Side-chain changes in a minibinder against an ArsR family regulator

The target is an ArsR family transcriptional regulator from Gammaproteobacteria, possibly a single domain of the protein. Its site combines a helical surface with neighbouring strands and loops.

Target sequence: MIEVQMNKDTATKVFESLSSGIRLDVWRLLVKAGLEGMVAGQLASELDIAPNTLSFHLKAMLHAGLISVEQEGRFLRYRGNIPLMLELIGYLTEECCSGHPEQCLDMRGTANCAPEVLPPLTSCNKEGCSS

Starting binder, 69 residues: SKEELLAGAKAAREALENGDFPDEEAESEEDAAEAYYFLFENYRSMAYYYLDENGEDTDEVDAFFAQFQ

Co-folded model of the target and the binder:
């Protein structure tokens, strides 16, 4: 559940947390795992990094709100805060092309992501804008 | 390895008991202590994951961590 409204301060904290190759790798693994997430041991194994190094990075990502942790018996299970990332993408692309994202259709065609994460075209639906 | 994970957990716990946090950049001793609790718990979680992946029983590791309760 997302409890933080996206704004400049939150976005800055997210970018600071993702400004590490290791933290980007952790994020992408957790996104791939989806709602299942991954336990700490799985992350350490996949990344082949020292446990204390991984723990340092996980703490930073938790602080930024990018991930969550749940204790499942003897295990700590981590999950990516995917809704927060989707809000960040929305924030970054808000008011694209002065509120006219249809003017950037070529750029939209090069995106390799779900249409839901791209800025909505103004009052036109895809049939009116894409053909 | 298992031995490295248990050694790391022990070192983290000893840092907590001594109040000496040389490897943590924190604004306060409370923040450093929180980081070392987190580190200890991650080492513990990873040790159990190792056992599960290798099909080993937990008896030795259970005994090891019981000493810190």
């Amino acid at each position: 559940m997302i409890e933080v409204q996206m704004n400049k301060d939150t976005a800055t904290k997210v970018f600071e947390s993702l400004s590490s190759g290791i933290r980007l790798d952790v994020w992408r693994l957790l996104v791939k795992a989806g709602l299942e997430g991954m336990v700490a041991g799985q992350l350490a194994s996949e990344l082949d990094i020292a446990p204390n190094t991984l723990s340092f990075h996980l703490k930073a990502m938790l602080h930024a709100g990018l991930i969550s942790v749940e204790q499942e018996g003897r295990f700590l299970r981590y999950r990516g805060n995917i809704p927060l990332m989707l809000e960040l993408i929305g924030y970054l692309t808000e008011e694209c092309c002065s509120g006219h994202p249809e003017q950037c259709l070529d750029m939209r065609g090069t995106a390799n992501c779900a249409p839901e994460v791209l800025p909505p075209l103004t009052s036109c639906n895809k049939e009116g804008c894409s053909s | 390895s298992k031995e490295e994970l248990l050694a790391g957990a022990k070192a983290a716990r000893e840092a907590l008991e001594n109040g000496d946090f040389p490897d943590e950049e924190a604004e306060s001793e409370e923040d450093a202590a929180e980081a070392y609790y987190f580190l200890f718990e991650n080492y513990r979680s990873m040790a159990y994951y190792y056992l599960d992946e290798n099909g080993e029983d937990t008896d030795e590791v259970d005994a090891f961590f019981a000493q810190f309760q």

The binder meets the site mainly through its second helix, where every changed residue sits unless noted otherwise. Changes are always to the binder, and each variant is built on and compared with the best design so far, the incumbent. All structures and effects on binding are computational judgements, not measurements.

1. Q: Binder Met46 rests against target Ala40, Gly41, Ala44, Pro51 and Leu54. What is the predicted consequence of Met46Gln? A: Reduced binding. Gln46 loses target Ala44 and Leu54, and binder Asn42 loses its hydrogen bond to target Ser55. A polar amide probably suits this largely nonpolar patch less well than methionine does.

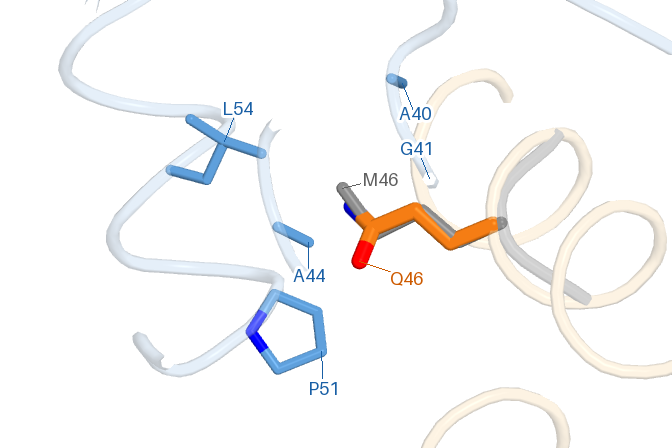
Met46Gln is shown with the old side chain in gray, the new one in orange, and target Ala40, Gly41, Ala44, Pro51 and Leu54 in blue. Dashes in these pictures mark polar contacts in a single prediction; a bond that most other predictions lack is treated as absent in the text.

2. Q: Binder Glu34 grazes target Lys59, binder Leu39 meets target Asn52, and binder Tyr48 lies against target Arg74 and Phe75. Is Glu34Leu+Leu39Tyr+Tyr48Ala a downgrade? A: Yes, a predicted downgrade. The binder cannot be placed reliably, so its new contacts are unknown. Removing the Tyr48 ring may cost useful packing, but the other changes could also be responsible.

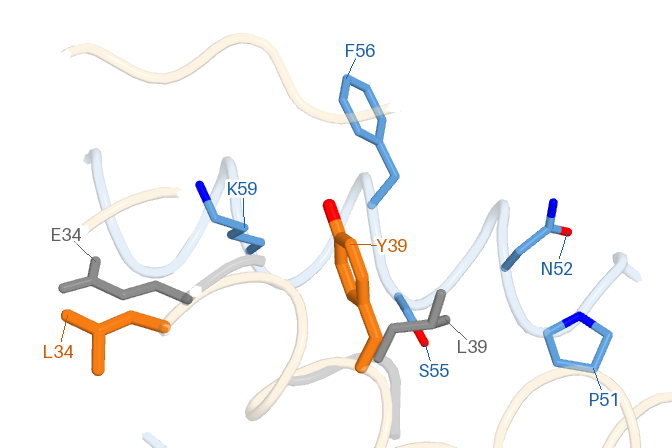
Leu39Tyr and Glu34Leu are shown with target Asn52, Phe56 and Lys59.

3. Q: Binder Tyr43 contacts target Pro51 and Asn52, while binder Tyr48 contacts target Arg74 and Phe75. Does Tyr43Ile+Tyr48Gln retain, exceed or fall short of the incumbent's binding? A: It is predicted to fall short. No dependable bound arrangement emerges. Both variants lacking Tyr48 fare worse, which suggests that its broad ring matters, although neither isolates it.

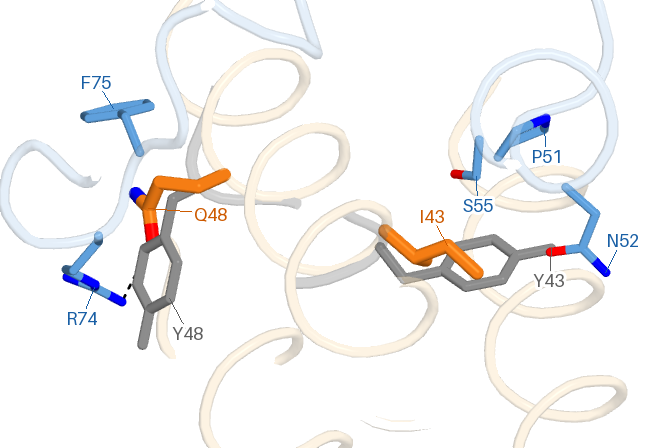
Tyr48Gln and Tyr43Ile appear with target Pro51, Asn52, Arg74 and Phe75.

4. Q: Binder Glu41 only brushes target Leu76. Does Glu41Gln improve binding? A: No, predicted binding is on a par, and the change is not kept. Gln41 makes the same marginal contact, so the negative charge seems to matter little here.

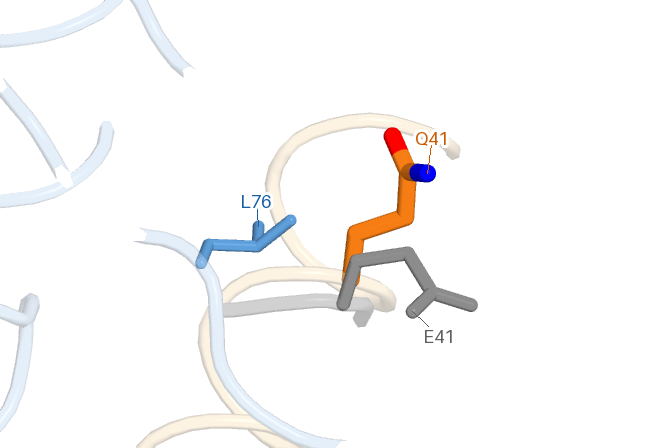
Glu41Gln is shown with target Leu76.

5. Q: Binder Glu27, in a loop, has no lasting target contact. Binder Ser45 sits against target Phe75 and Leu76, hydrogen bonding to the latter's backbone, and binder Tyr49 covers target Val39, Gly41 and Gln42. Briefly, what does Glu27Asp+Ser45Asp+Tyr49Asp do to binding? A: It greatly impairs predicted binding. The complex is too uncertain to interpret. Trading the large Tyr49 ring for a short, charged group may remove important packing, but no single change can be blamed.

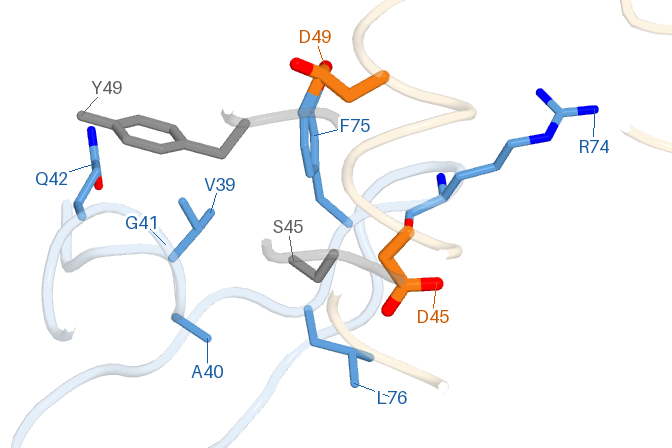
Ser45Asp and Tyr49Asp appear with target Val39, Gly41, Gln42, Phe75 and Leu76.

6. Q: Binder Asp31 has no consistent target partner, binder Glu41 grazes target Leu76, and binder Ser45 touches target Phe75 and hydrogen bonds to the target's Leu76 backbone. What is the consequence of Asp31Glu+Glu41Gln+Ser45Asp? A: Greatly enhanced predicted binding, and all three changes pass into the new incumbent. Glu31 stays out of the interface, while Gln41 now settles against target Leu76. Asp45 hydrogen bonds to the backbone of target Ala40, Gly41 and Leu76, and packs against target Ala40 and Phe75. Ala40 and Gly41 begin a target helix, where free backbone NH groups typically welcome a carboxylate. Since Glu41Gln alone is neutral, Asp45 is the likeliest source of the gain, though it is not tested alone.

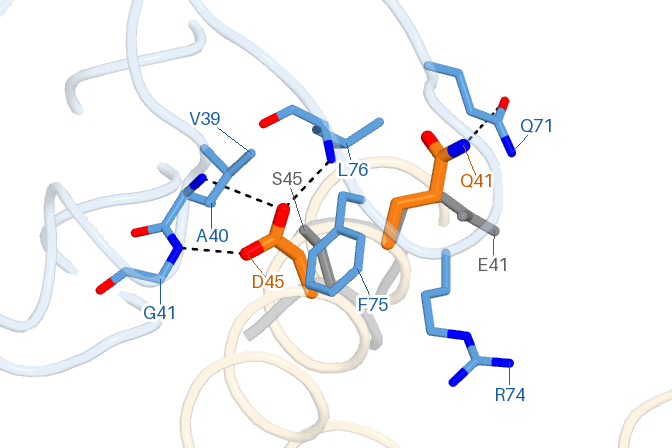
Ser45Asp and Glu41Gln are shown with target Ala40, Gly41, Phe75 and Leu76.

7. Q: Binder Phe38 nestles among target Leu58, Lys59, Leu62 and Tyr78. Binder Asp45 bonds to the target backbone, and binder Met46 now meets target Ala40, Gly41, Ala44 and Pro51. Is Phe38Val+Asp45Phe+Met46Leu a downgrade? A: Yes, a large one by prediction. The binder's position is unresolved. A phenyl ring cannot replace aspartate's hydrogen bonds, and valine may be too short to reach the target leucines, but these effects cannot be separated from each other or from Met46Leu.

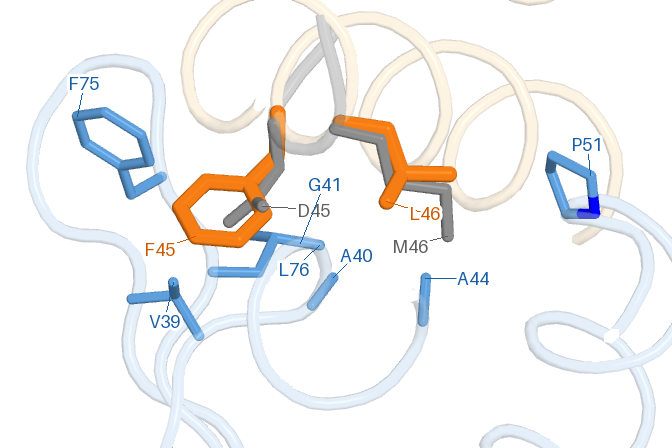
Asp45Phe and Met46Leu are overlaid on the earlier design's pose, with target Ala40, Gly41, Pro51 and Leu76.

8. Q: Binder Tyr43 leans on target Pro51, and binder Met46 on target Ala40, Gly41, Ala44 and Pro51. Does Tyr43Gln+Met46His retain, exceed or fall short of the incumbent's binding? A: Its computed binding falls far short. Gln43 gains a hydrogen bond to target Asn52, but His46 keeps only target Ala40 and Pro51. Binder Leu39 also leaves target Asn52, and binder Asn42 loses its bond to target Ser55. The pattern recalls Met46Gln, suggesting that a polar residue here unsettles neighbouring contacts, although losing Tyr43 may contribute.

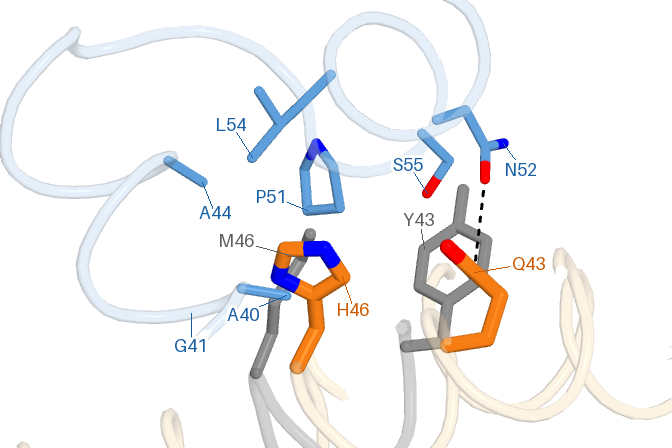
Met46His and Tyr43Gln appear with target Ala40, Pro51, Asn52 and Ser55.

9. Q: Binder Met46 occupies that same patch, while binder Glu53 makes no persistent target contact. Does Met46Phe+Glu53Asp improve binding? A: No, predicted binding declines sharply. Phe46 keeps methionine's partners and adds target Leu54, and binder Tyr43 gains target Asn52, so the contacts do not explain the decline. A rigid ring may fit less comfortably than a flexible chain, but Glu53Asp cannot be excluded.

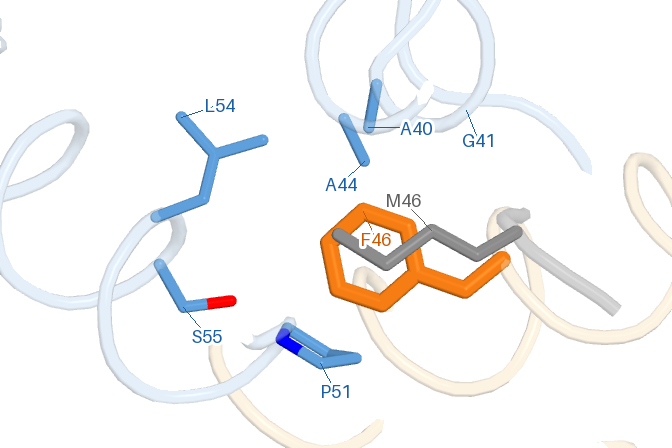
Met46Phe is shown with target Ala40, Gly41, Ala44, Pro51 and Leu54.

10. Q: Binder Gln41 rests on target Leu76, and binder Arg44 skims target Gln71 and Arg74. Binder Asp62, in the third helix, forms a salt bridge with target Arg74 in the starting design but only grazes it in the incumbent. Briefly, what does Gln41Met+Arg44Asp+Asp62Tyr do? A: It severely impairs modelled binding. Without a trustworthy complex, the cause remains open. Aspartate at 44 might weaken the helix, or a bulky tyrosine might crowd target Arg74.

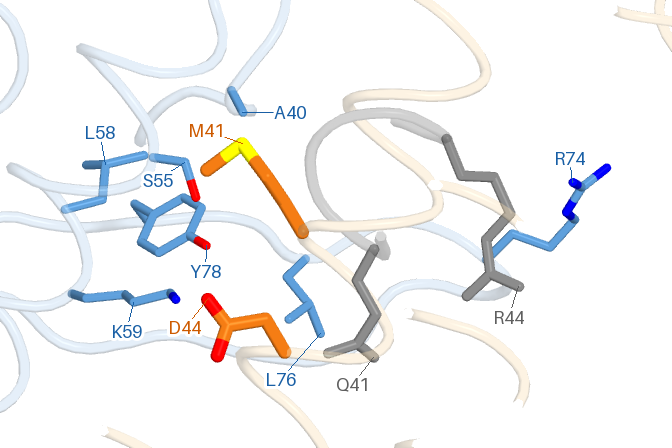
Gln41Met and Arg44Asp appear with target Arg74, Leu76 and Tyr78.

11. Q: Binder Asp62 lies just within reach of target Arg74. What is the consequence of Asp62Asn? A: Essentially unaltered predicted binding, so the incumbent stays. Asn62 touches the arginine just as lightly, suggesting that the charge at this third-helix position is dispensable in this design.

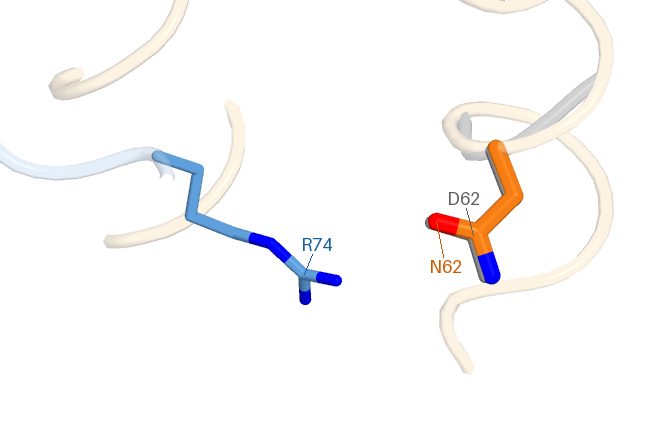
Asp62Asn is shown with target Arg74.

12. Q: Binder Tyr43 meets target Pro51, binder Asp45 bonds to the backbone of target Ala40, Gly41 and Leu76, and binder Met46 covers the patch between target Ala40 and Pro51. Is Tyr43Glu+Asp45Ser+Met46Asp a downgrade? A: Yes, a steep predicted downgrade. No reliable binding geometry is found. The variant removes a carboxylate from its backbone partners and places others beside nonpolar surface, and either could be costly.

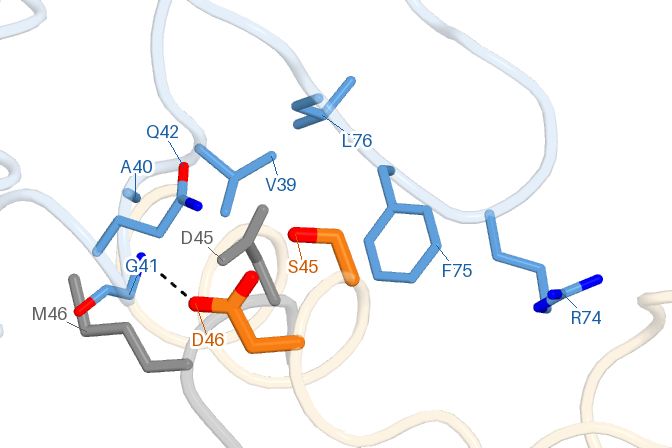
Asp45Ser and Met46Asp appear with target Ala40, Gly41, Phe75 and Leu76.

13. Q: Binder Leu51 has no regular contact with the target. Does Leu51Val retain, exceed or fall short of the incumbent's binding? A: It is expected to retain it, and is not adopted. Val51 also stays clear of the target, which probably explains the tolerance.

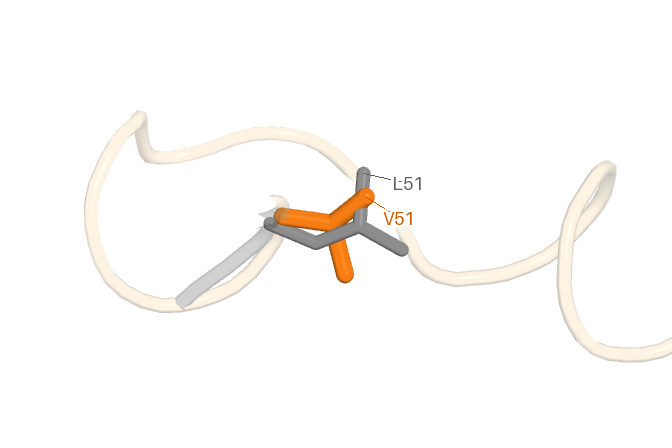
Leu51Val is shown with no target residue near enough to draw.

14. Q: Binder Asp52 lightly touches target Phe75. Does Asp52Asn improve binding? A: No, computed binding is about level, and the incumbent stands. Asn52 remains at the fringe of target Phe75, where charge appears unimportant. Binder Phe38 picks up target Ser55 without evident benefit.

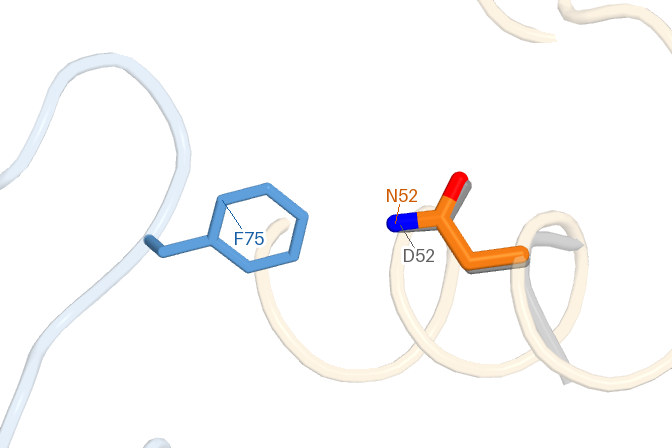
Asp52Asn is shown with target Phe75.

15. Q: Binder Phe38 contacts target Leu58, Lys59, Leu62 and Tyr78, and binder Asn42 hydrogen bonds to target Ser55 and Tyr78. Briefly, what does Phe38Tyr+Asn42Val do? A: It impairs predicted binding. Tyr38 loses those partners and merely brushes target Ser55. Val42 lies against that serine without hydrogen bonding, and binder Met46 loses target Ala40. The cost of burying a hydroxyl, the missing amide, or both could account for this.

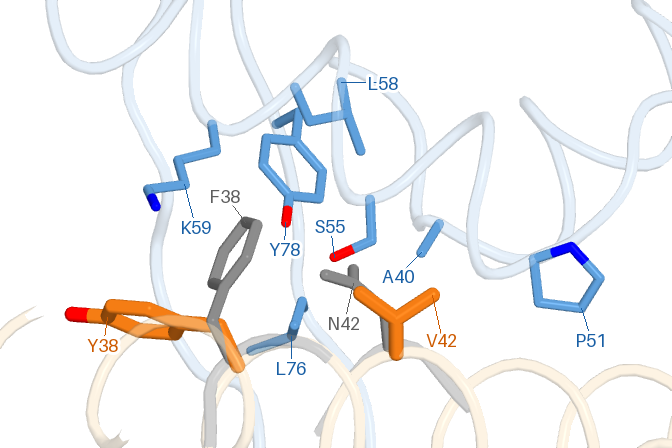
Phe38Tyr and Asn42Val appear with target Ser55, Leu58, Lys59 and Tyr78.

16. Q: Binder Ser1, in the terminal loop, has no stable target contact, and binder Arg44 skims target Gln71 and Arg74. What is the consequence of Ser1Gly+Arg44Gln? A: Enhanced predicted binding, and both changes are carried forward. Gly1 remains uninvolved, whereas Gln44 lies against target Arg74. Removing a positive charge beside that arginine plausibly eases repulsion, though the two changes are not tested separately.

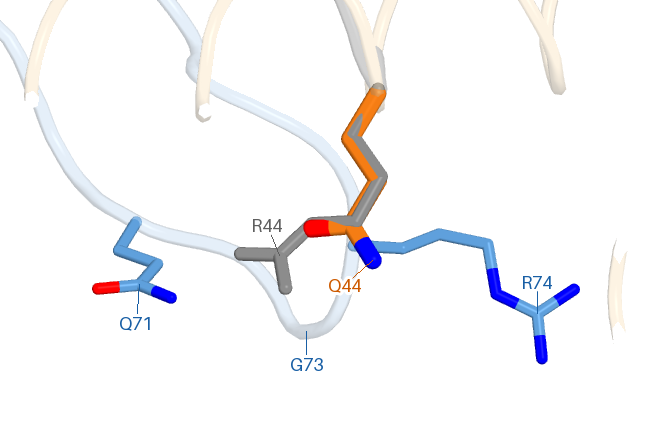
Arg44Gln is shown with target Gln71, Gly73 and Arg74.

17. Q: Binder Phe38 still sits among target Leu58, Lys59, Leu62 and Tyr78. Is Phe38Met a downgrade? A: No, it is a predicted upgrade and becomes the incumbent. Met38 keeps the same partners, while binder Ala35 and Tyr36 gain contact with target Phe56. A slimmer, flexible side chain that is still long and nonpolar may let this part of the helix settle closer.

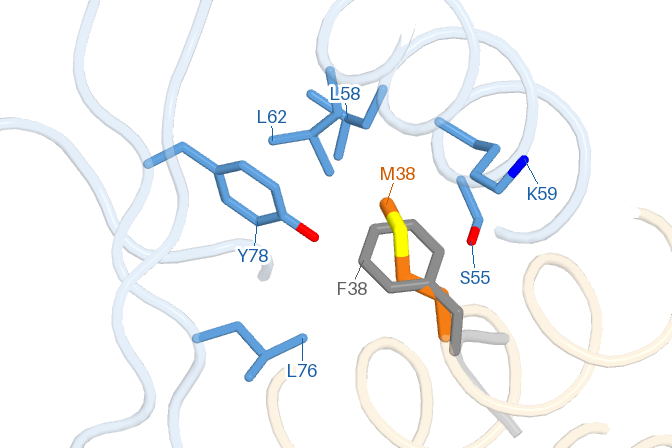
Phe38Met is shown with target Leu58, Lys59, Leu62 and Tyr78.

The best design overall is variant 17, which carries Ser1Gly+Asp31Glu+Phe38Met+Glu41Gln+Arg44Gln+Ser45Asp relative to the start. Its interface is modelled with confidence, and its predicted binding is far better than the starting design's.

Final sequence: GKEELLAGAKAAREALENGDFPDEEAESEEEAAEAYYMLFQNYQDMAYYYLDENGEDTDEVDAFFAQFQ

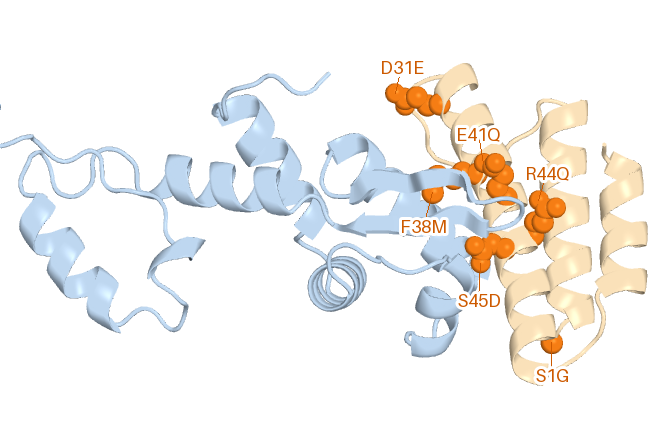
The final complex shows the target in pale blue, the binder in pale orange, and side chains that differ from the start as orange spheres.

For this target, the predictions favor a helix anchored by binder positions 38, 42, 45 and 46. Position 38 does best with a long, flexible, nonpolar side chain against target Leu58, Lys59, Leu62 and Tyr78. Position 46 also favors methionine, against target Ala40, Ala44 and Pro51. Single changes support both preferences. Between them, the favored residues are short and polar: Asn42 bonds to target Ser55 and Tyr78, and Asp45 to the backbone of target Ala40, Gly41 and Leu76. Their value is inferred from combined changes.

Around this core, again on evidence from combined changes, the predictions favor neutral glutamine at binder position 44 beside target Arg74. They also favor keeping the binder's tyrosines at 43, 48 and 49, which cover target Pro51, Phe75 and Val39 respectively. Conservative changes at binder positions 41, 51, 52 and 62 make little difference alone, even though Asp62 regains its salt bridge to target Arg74 in the final design.

The predictions argue against polar or aromatic replacements for binder Met46 and, more tentatively, against valine or tyrosine at 38, a positive charge at 44, and giving up the hydrogen bonds at 42 or 45.